The target was the CRISPR-associated endoribonuclease Cas2.

Target sequence: MWVWVLFDLPVGTKAERKRATRFRNDLLDLGFEMVQFSVYLRHAWSREKAESFAQQVGGCVPEAGHVQVLFFTDKQYAQSQVFRGRTRPAKPDEKPRQLALF

Starting nanobody, numbered sequentially along the chain: EVQLVESGGGLVQPGGSLTLSCAASGFTFSTYSIAWYRQAPGKKRELVAGIDSVGDIYYADSVKGRFTISRDNAKNSVYLQMNSLRAEDTAVYYCAAIAFSREIGLPIEYWGQGTLVTVSS

In silico complex, binder last:
Amino acid sequence: MWVWVLFDLPVGTKAERKRATRFRNDLLDLGFEMVQFSVYLRHAWSREKAESFAQQVGGCVPEAGHVQVLFFTDKQYAQSQVFRGRTRPAKPDEKPRQLALF
Amino acid sequence: EVQLVESGGGLVQPGGSLTLSCAASGFTFSTYSIAWYRQAPGKKRELVAGIDSVGDIYYADSVKGRFTISRDNAKNSVYLQMNSLRAEDTAVYYCAAIAFSREIGLPIEYWGQGTLVTVSS
């Protein structure tokens, strides 16, 4: 099961930016990995573990902003479709999984 | 190049013990979830034990109290200590690394070649 953390935190002041940075570091310390800015994920062995990880994230949430935690089965995430924008004709440089590129 | 290499399989009597090893290369081992799967003839591959990057551990009910998973990040290795082995533990055992690939934006699984464990009197 995959646990996704999406957040929108205020960053208008120096103190707010520091709290947002601390929250991102807390997610890394909890074993989450960054997908993109404000989007983090972690693999969980079971639903019970996934729910436990969500509670740990909830304990780190700053006083302002909001955080969402989403749960996907391994099958649901593996079936995700990935699309890339193209600005020029090019072959991918990486060795991708063929199904993951369509 | 990512590689997972299992070792330590073999023939053992019921009630015996065996230690499986999985040596990893080609990736940042300490950030990945590592698992042992097994597949007996005519059965689906099943998750036996798993250990994640922060040391959280899973065991299948069928092996709890008999099997122990551990990781040594300095050696890029994961171990499965199998005690009190039974005939139903006979299978090919696979090491797997579970990762998120930033390059493709999807989960990937790296697999070893497997090592055969036979429990027979």
């Amino acid at each position: 099961m995959w646990v996704w953390v999406l957040f929108d935190l205020p960053v208008g002041t120096k103190a707010e930016r520091k709290r947002a940075t601390r929250f991102r570091n807390d997610l890394l310390d909890l074993g989450f990995e960054m997908v993109q800015f404000s989007v983090y994920l972690r693999h969980a062995w079971s639903r019970e573990k996934a729910e436990s990880f969500a509670q740990q994230v909830g304990g780190c949430v700053p006083e302002a902003g909001h955080v969402q935690v989403l749960f996907f089965t391994d099958k649901q995430y593996a079936q995700s479709q990935v699309f890339r924008g193209r600005t020029r004709p090019a072959k991918p440089d990486e060795k991708p999984r063929q199904l993951a590129l369509f | 190049e990512v590689q997972l290499v299992e070792s330590g399989g073999g023939l053992v009597q019921p009630g015996g013990s065996l230690t499986l090893s999985c040596a990893a290369s080609g990736f940042t081992f300490s950030t990945y979830s590592i698992a042992w799967y097994r597949q007996a003839p005519g059965k689906k591959r099943e998750l036996v034990a798993g250990i994640d990057s922060v040391g959280d551990i899973y065991y299948a009910d069928s092996v709890k109290g008999r099997f122990t998973i551990s990781r040594d990040n300095a050696k890029n290795s994961v171990y499965l200590q199998m005690n009190s082995l039974r005939a139903e533990d006979t299978a090919v055992y696979y090491c797997a690394a579970i990762a998120f690939s930033r390059e493709i934006g999807l989960p990937i699984e790296y697999w070893g070649q497997g090592t055969l464990v036979t429990v027979s009197s």

All structures and binding outcomes described here were computed, and none was measured.

## Candidate 1: Y58G and A99L

Combining Y58G in CDR2 with A99L in CDR3 gave a poorer predicted binder than the starting design, which served as the current lead. One substitution removed an aromatic ring and the other enlarged a small side chain. Neither nanobody could be placed reliably on Cas2, so contacts could not explain the decline.

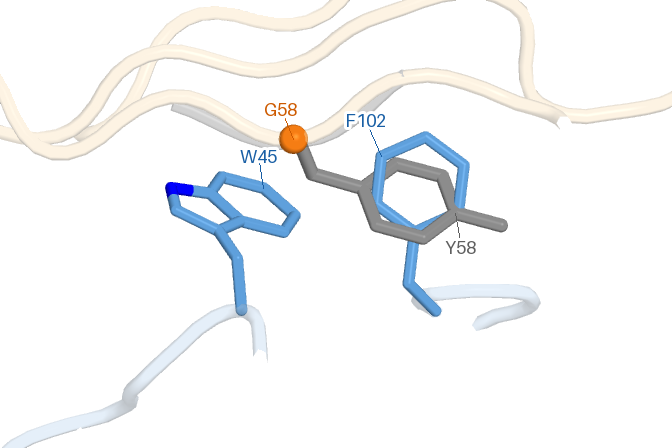
Y58G is shown with target W45 and F102, the old binder overlaid on the new pose, with the old side chain gray, the new one orange and target residues blue. In every panel, a dashed line is a polar contact in that particular model; the discussion ignores those that don't recur across predictions.

## Candidate 2: E103W

The CDR3 substitution E103W left predicted binding about the same and was not retained. Exchanging a negative charge for a large aromatic surface did not settle the nanobody into a defined binding mode.

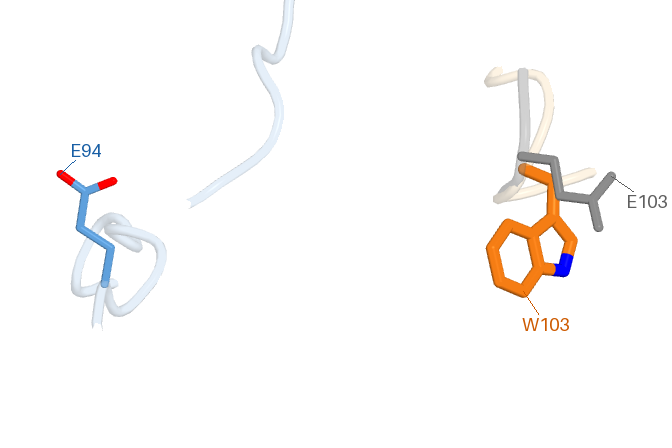
E103W is shown with target E94.

## Candidate 3: S53E and L106W

With S53E in CDR2 and L106W in CDR3, predicted affinity fell. The pair added charge to one loop and bulk to the other, but the complex remained too uncertain to show why this was unfavorable.

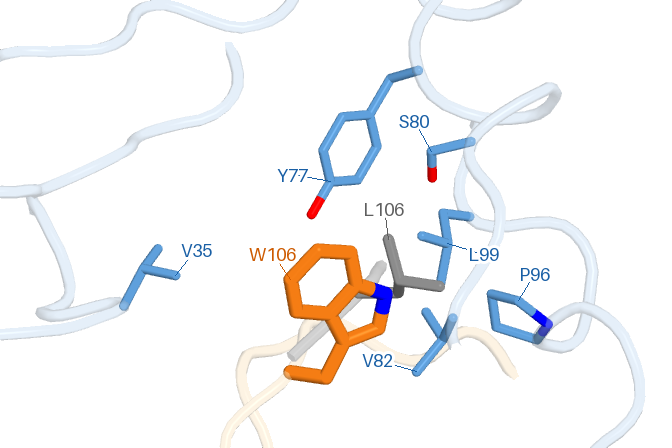
L106W appears with target V35, Y77, S80 and V82, the old binder overlaid on the new pose.

## Candidate 4: L106M and I108S

Two CDR3 substitutions, L106M and I108S, together ranked worse than the current lead. Branched hydrophobic side chains gave way to a flexible methionine and a small polar serine, with no trustworthy contacts to compare.

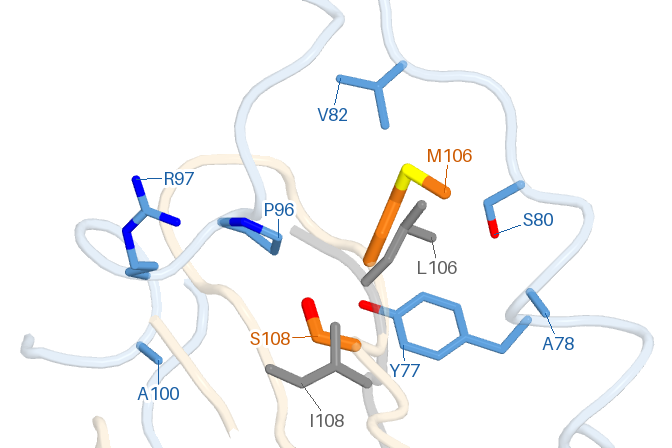
L106M and I108S are drawn with target Y77, A78, S80 and V82.

## Candidate 5: Y58I and A99M

Pairing Y58I in CDR2 with A99M in CDR3 was predicted to weaken binding. As in candidate 1, the binder lost its ring at position 58 and gained bulk at 99. Either could have been responsible, and the unresolved interface offered no clue.

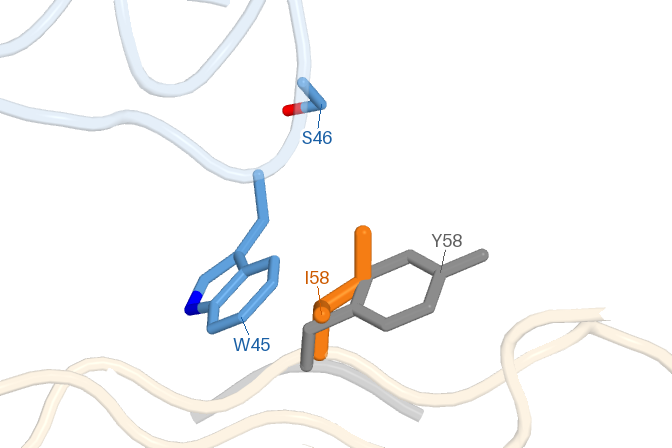
Y58I is shown with target W45 and S46.

## Candidate 6: S30R, I34M and Y58H

Introducing S30R and I34M in CDR1 alongside Y58H in CDR2 made little difference to the ranking, and the set was dropped. Histidine preserved a ring at position 58, but without a dependable placement it was unclear whether the substitutions were individually neutral or offset one another.

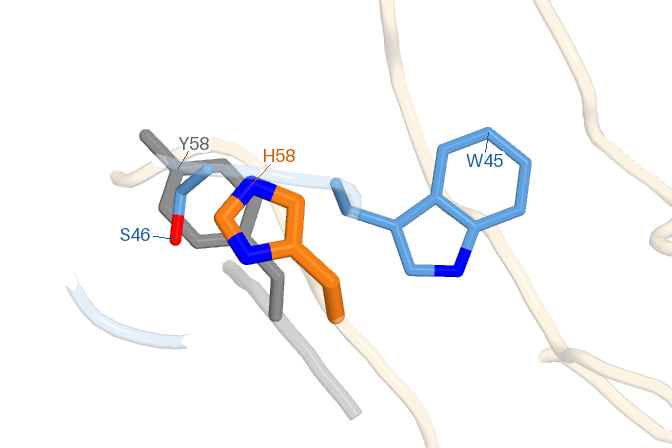
Y58H appears with target W45 and S46.

## Candidate 7: G50I, D56Y and E103K

Predicted binding was weaker with G50I and D56Y in CDR2 and E103K in CDR3. Together they enlarged two CDR2 residues and shifted the net charge in the positive direction. The nanobody's orientation stayed uncertain, leaving the cause open.

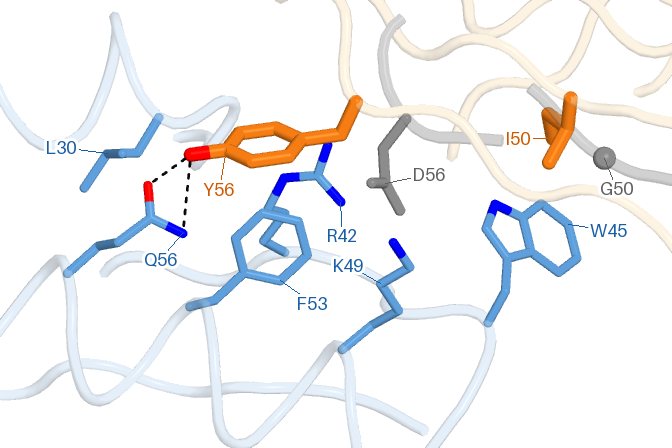
D56Y and G50I are drawn with target L30, R42, W45, K49 and F53.

## Candidate 8: D52F, I98T and F100P

The candidate carrying D52F in CDR2 with I98T and F100P in CDR3 ranked worse. CDR2 lost a charge, while CDR3 lost hydrophobic surface and acquired a backbone-restricting proline. No reliable contacts were available to separate these effects.

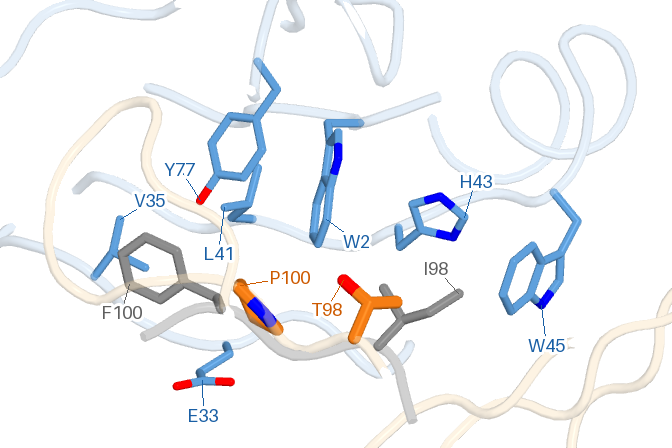
F100P and I98T are shown with target W2, V35, L41, H43, W45 and Y77.

## Candidate 9: V54L

Predicted affinity was essentially unchanged by V54L in CDR2. This modest extension of a hydrophobic side chain left the binding mode undefined, and the starting design remained the current lead.

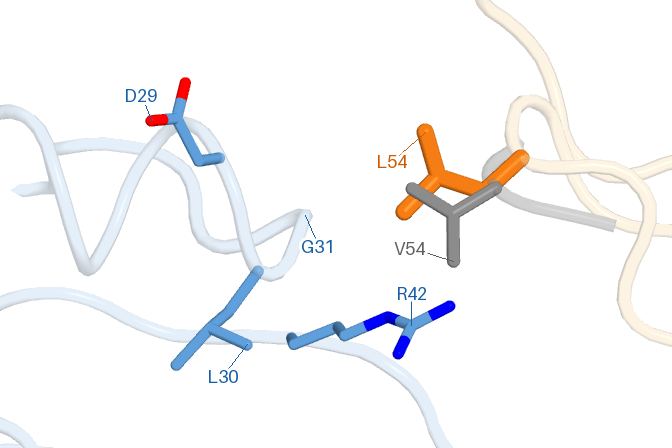
V54L appears with target D29, L30, G31 and R42.

## Candidate 10: I104T

The single CDR3 substitution I104T produced a far better predicted binder, which became the current lead. For the first time, the nanobody could be positioned on Cas2 with some confidence. Binder F100 lay against a largely hydrophobic patch, and binder S33, Y58 and I98 gathered around target W45.

T104 itself only grazed target V82, so its own contacts did not explain so large a gain. Threonine keeps the branching of isoleucine but is smaller and polar, and it may have favored a CDR3 conformation that let neighboring residues engage.

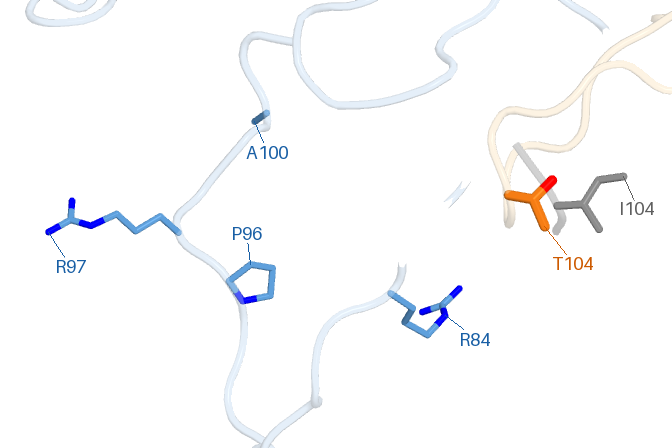
I104T is shown with target R84, P96, R97 and A100.

## Candidate 11: S33D, S101T and L106D

Predicted affinity fell sharply when S33D in CDR1 was combined with S101T and L106D in CDR3. In the current lead, S33 rested against target W45, S101 brushed target V35, and L106 lay against target S80 and V82. The candidate no longer had a well-defined placement. Burying charged aspartates against these uncharged surfaces would plausibly be costly, although no substitution was tested alone.

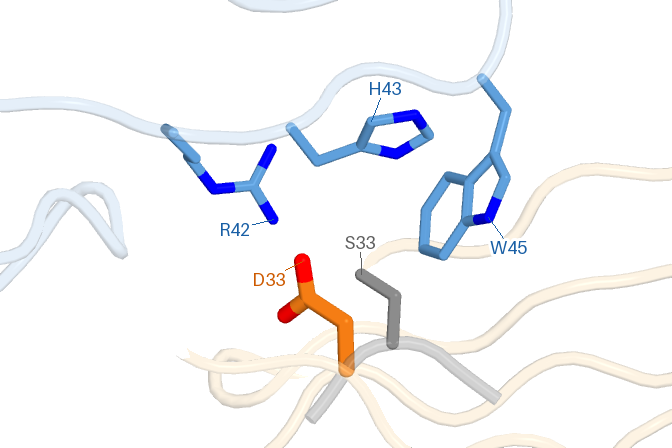
S33D is drawn with target R42, H43 and W45.

## Candidate 12: F100L

On its own, F100L in CDR3 made predicted binding far weaker. The phenylalanine had nestled among target W2, E33, M34, V35, L41 and Y77, whereas with leucine the complex became uncertain. Hydrophobicity alone was apparently insufficient, and this patch of aromatic and aliphatic side chains probably needed the breadth of a flat ring.

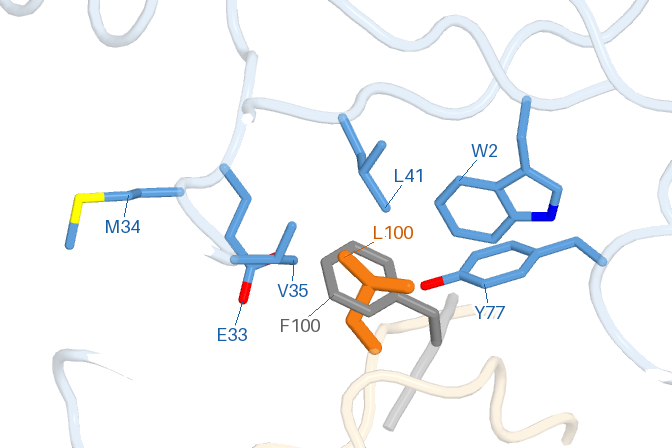
F100L is shown with target W2, E33, M34, V35, L41 and Y77.

## Candidate 13: F100I and L106I

The CDR3 pair F100I and L106I ranked far worse than the current lead. Neither the packing around binder position 100 nor the contact of position 106 with target S80 and V82 could be reliably recovered. Given candidate 12, loss of the ring was a likely cause, though altered branching at 106 may have contributed.

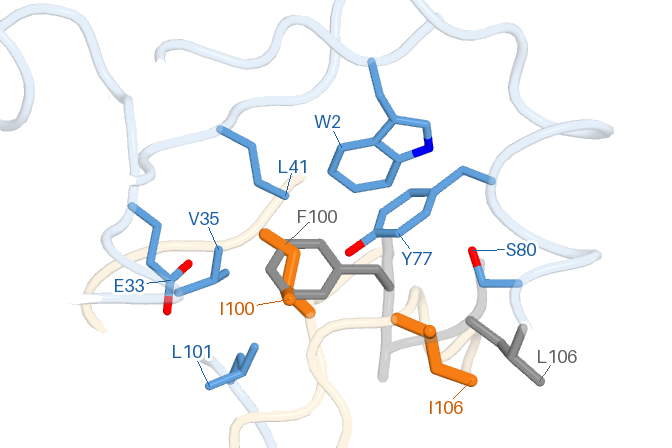
F100I and L106I appear with target W2, V35, L41, Y77 and S80.

## Candidate 14: Y58L

Y58L in CDR2 was predicted to weaken binding greatly. The tyrosine had leaned against target W45, and the leucine variant had no dependable position on Cas2. This suggested that a shorter aliphatic side chain was a poor partner for the broad tryptophan ring.

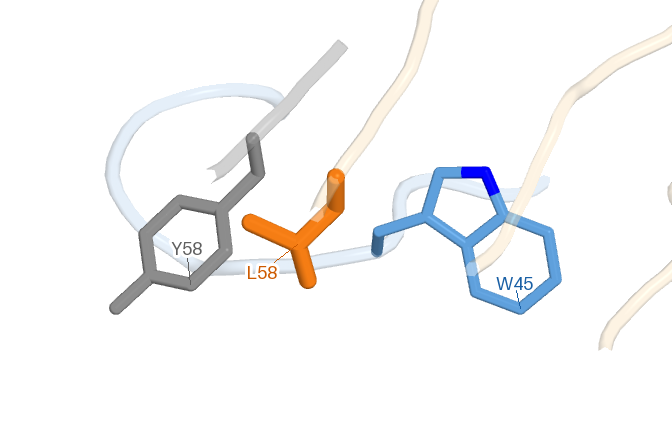
Y58L is shown with target W45.

## Candidate 15: Y58M

At the same position, Y58M gave a far poorer predicted binder. Methionine is flexible and often packs well against aromatic rings, yet replacing the tyrosine beside target W45 again left the interface unresolved. The two single substitutions pointed to a need for tyrosine's ring, and possibly its hydroxyl.

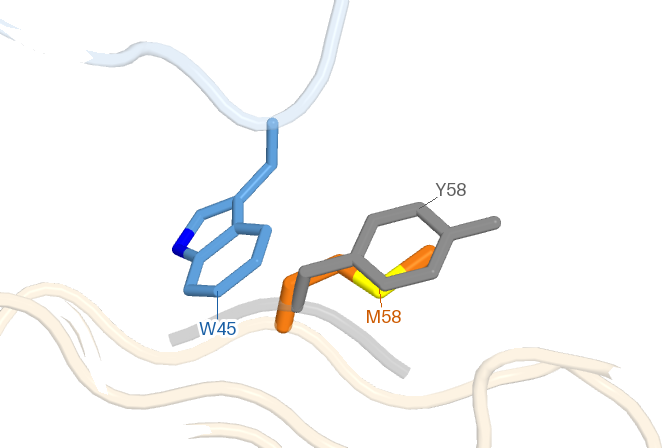
Y58M is drawn with target W45.

## Candidate 16: I34M and V54M

Predicted affinity rose with I34M in CDR1 and V54M in CDR2, and both joined I104T in the current lead. Their partners did not change: binder position 34 still made only glancing contact with target W45, and position 54 still rested on target G31. Elsewhere, a salt bridge between binder R102 and target E33 disappeared.

These contacts did not account for the improvement. Methionine may have fitted more closely over the backbone exposed at the target glycine, or subtly adjusted CDR1, but neither substitution could be credited alone.

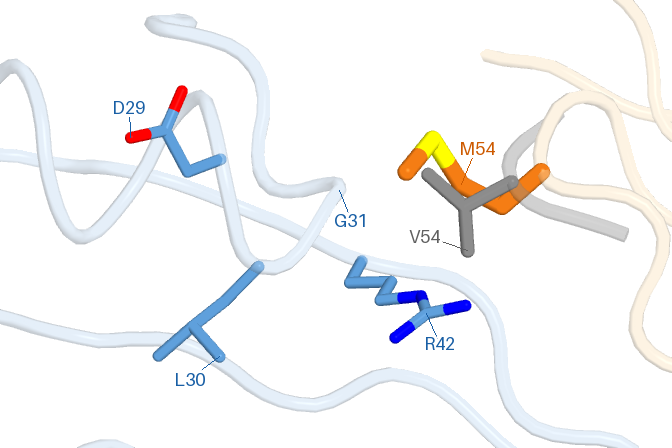
V54M appears with target D29, L30, G31 and R42.

## Candidate 17: D56Y, I98L and L106G

Adding D56Y in CDR2 with I98L and L106G in CDR3 strengthened predicted binding, and all three were kept. Binder position 56 exchanged a backbone hydrogen bond with target W45 for packing against the helical target residues K49 and F53. A tyrosine ring suits both the aliphatic stem of lysine and a neighboring phenyl ring. L98 retained the contacts of I98 with target H43 and W45 but lost that with W2. G106 gave up the leucine's packing against target S80 and V82 and formed a backbone hydrogen bond to target Y77, perhaps because glycine let the loop approach more closely.

Elsewhere, binder S33 gained packing and a hydrogen bond with target H43, and binder M34 gained a backbone hydrogen bond to target W45. Binder E109 also no longer lay close to the like-charged target D74. The benefit may therefore have come from a broader adjustment of the interface, and it could not be assigned to one substitution.

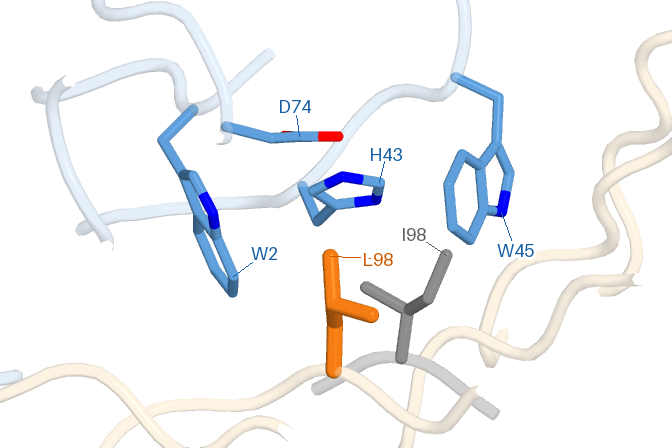
I98L is shown with target W2, H43, W45 and D74.

## The resulting design

Candidate 17 was the best design overall, carrying I34M, V54M, D56Y, L106G, I98L and I104T. It ranked far better than the starting nanobody, although its interface was predicted with only moderate confidence.

Final sequence: EVQLVESGGGLVQPGGSLTLSCAASGFTFSTYSMAWYRQAPGKKRELVAGIDSMGYIYYADSVKGRFTISRDNAKNSVYLQMNSLRAEDTAVYYCAALAFSRETGGPIEYWGQGTLVTVSS

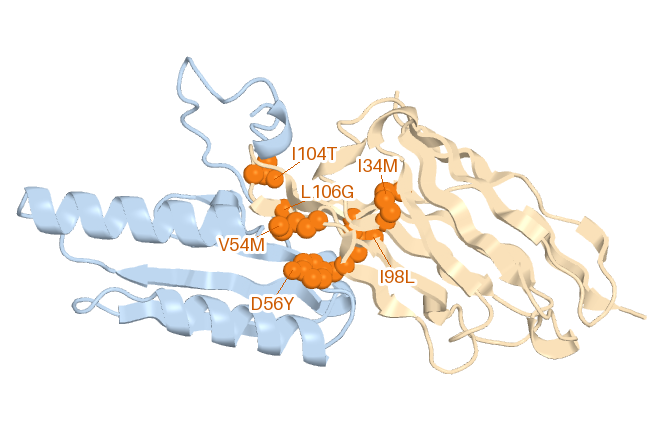
The whole final complex is shown with the target pale blue, the binder pale orange and side chains differing from the start as orange spheres.

The predictions favored aromatic binder residues at two sites: F100 in the patch that included target W2, V35, L41 and Y77, and Y58 against target W45. That tryptophan was further enclosed by binder A35, L98 and the framework residues Y37 and L47, while the small, neutral S33 hydrogen-bonded to it and to target H43. Binder D52 supplied a salt bridge to target R42.

In CDR3, threonine was strongly preferred to isoleucine at position 104, and the adjoining G105, G106 and P107 met target Y77 through backbone hydrogen bonds and packing. Methionines at binder positions 34 and 54, tyrosine at 56, leucine at 98 and glycine at 106 were favored in combinations, with their separate contributions unknown. The predictions argued most clearly against aliphatic replacements for binder Y58 or F100 and, more tentatively, against acidic side chains at positions 33 and 106.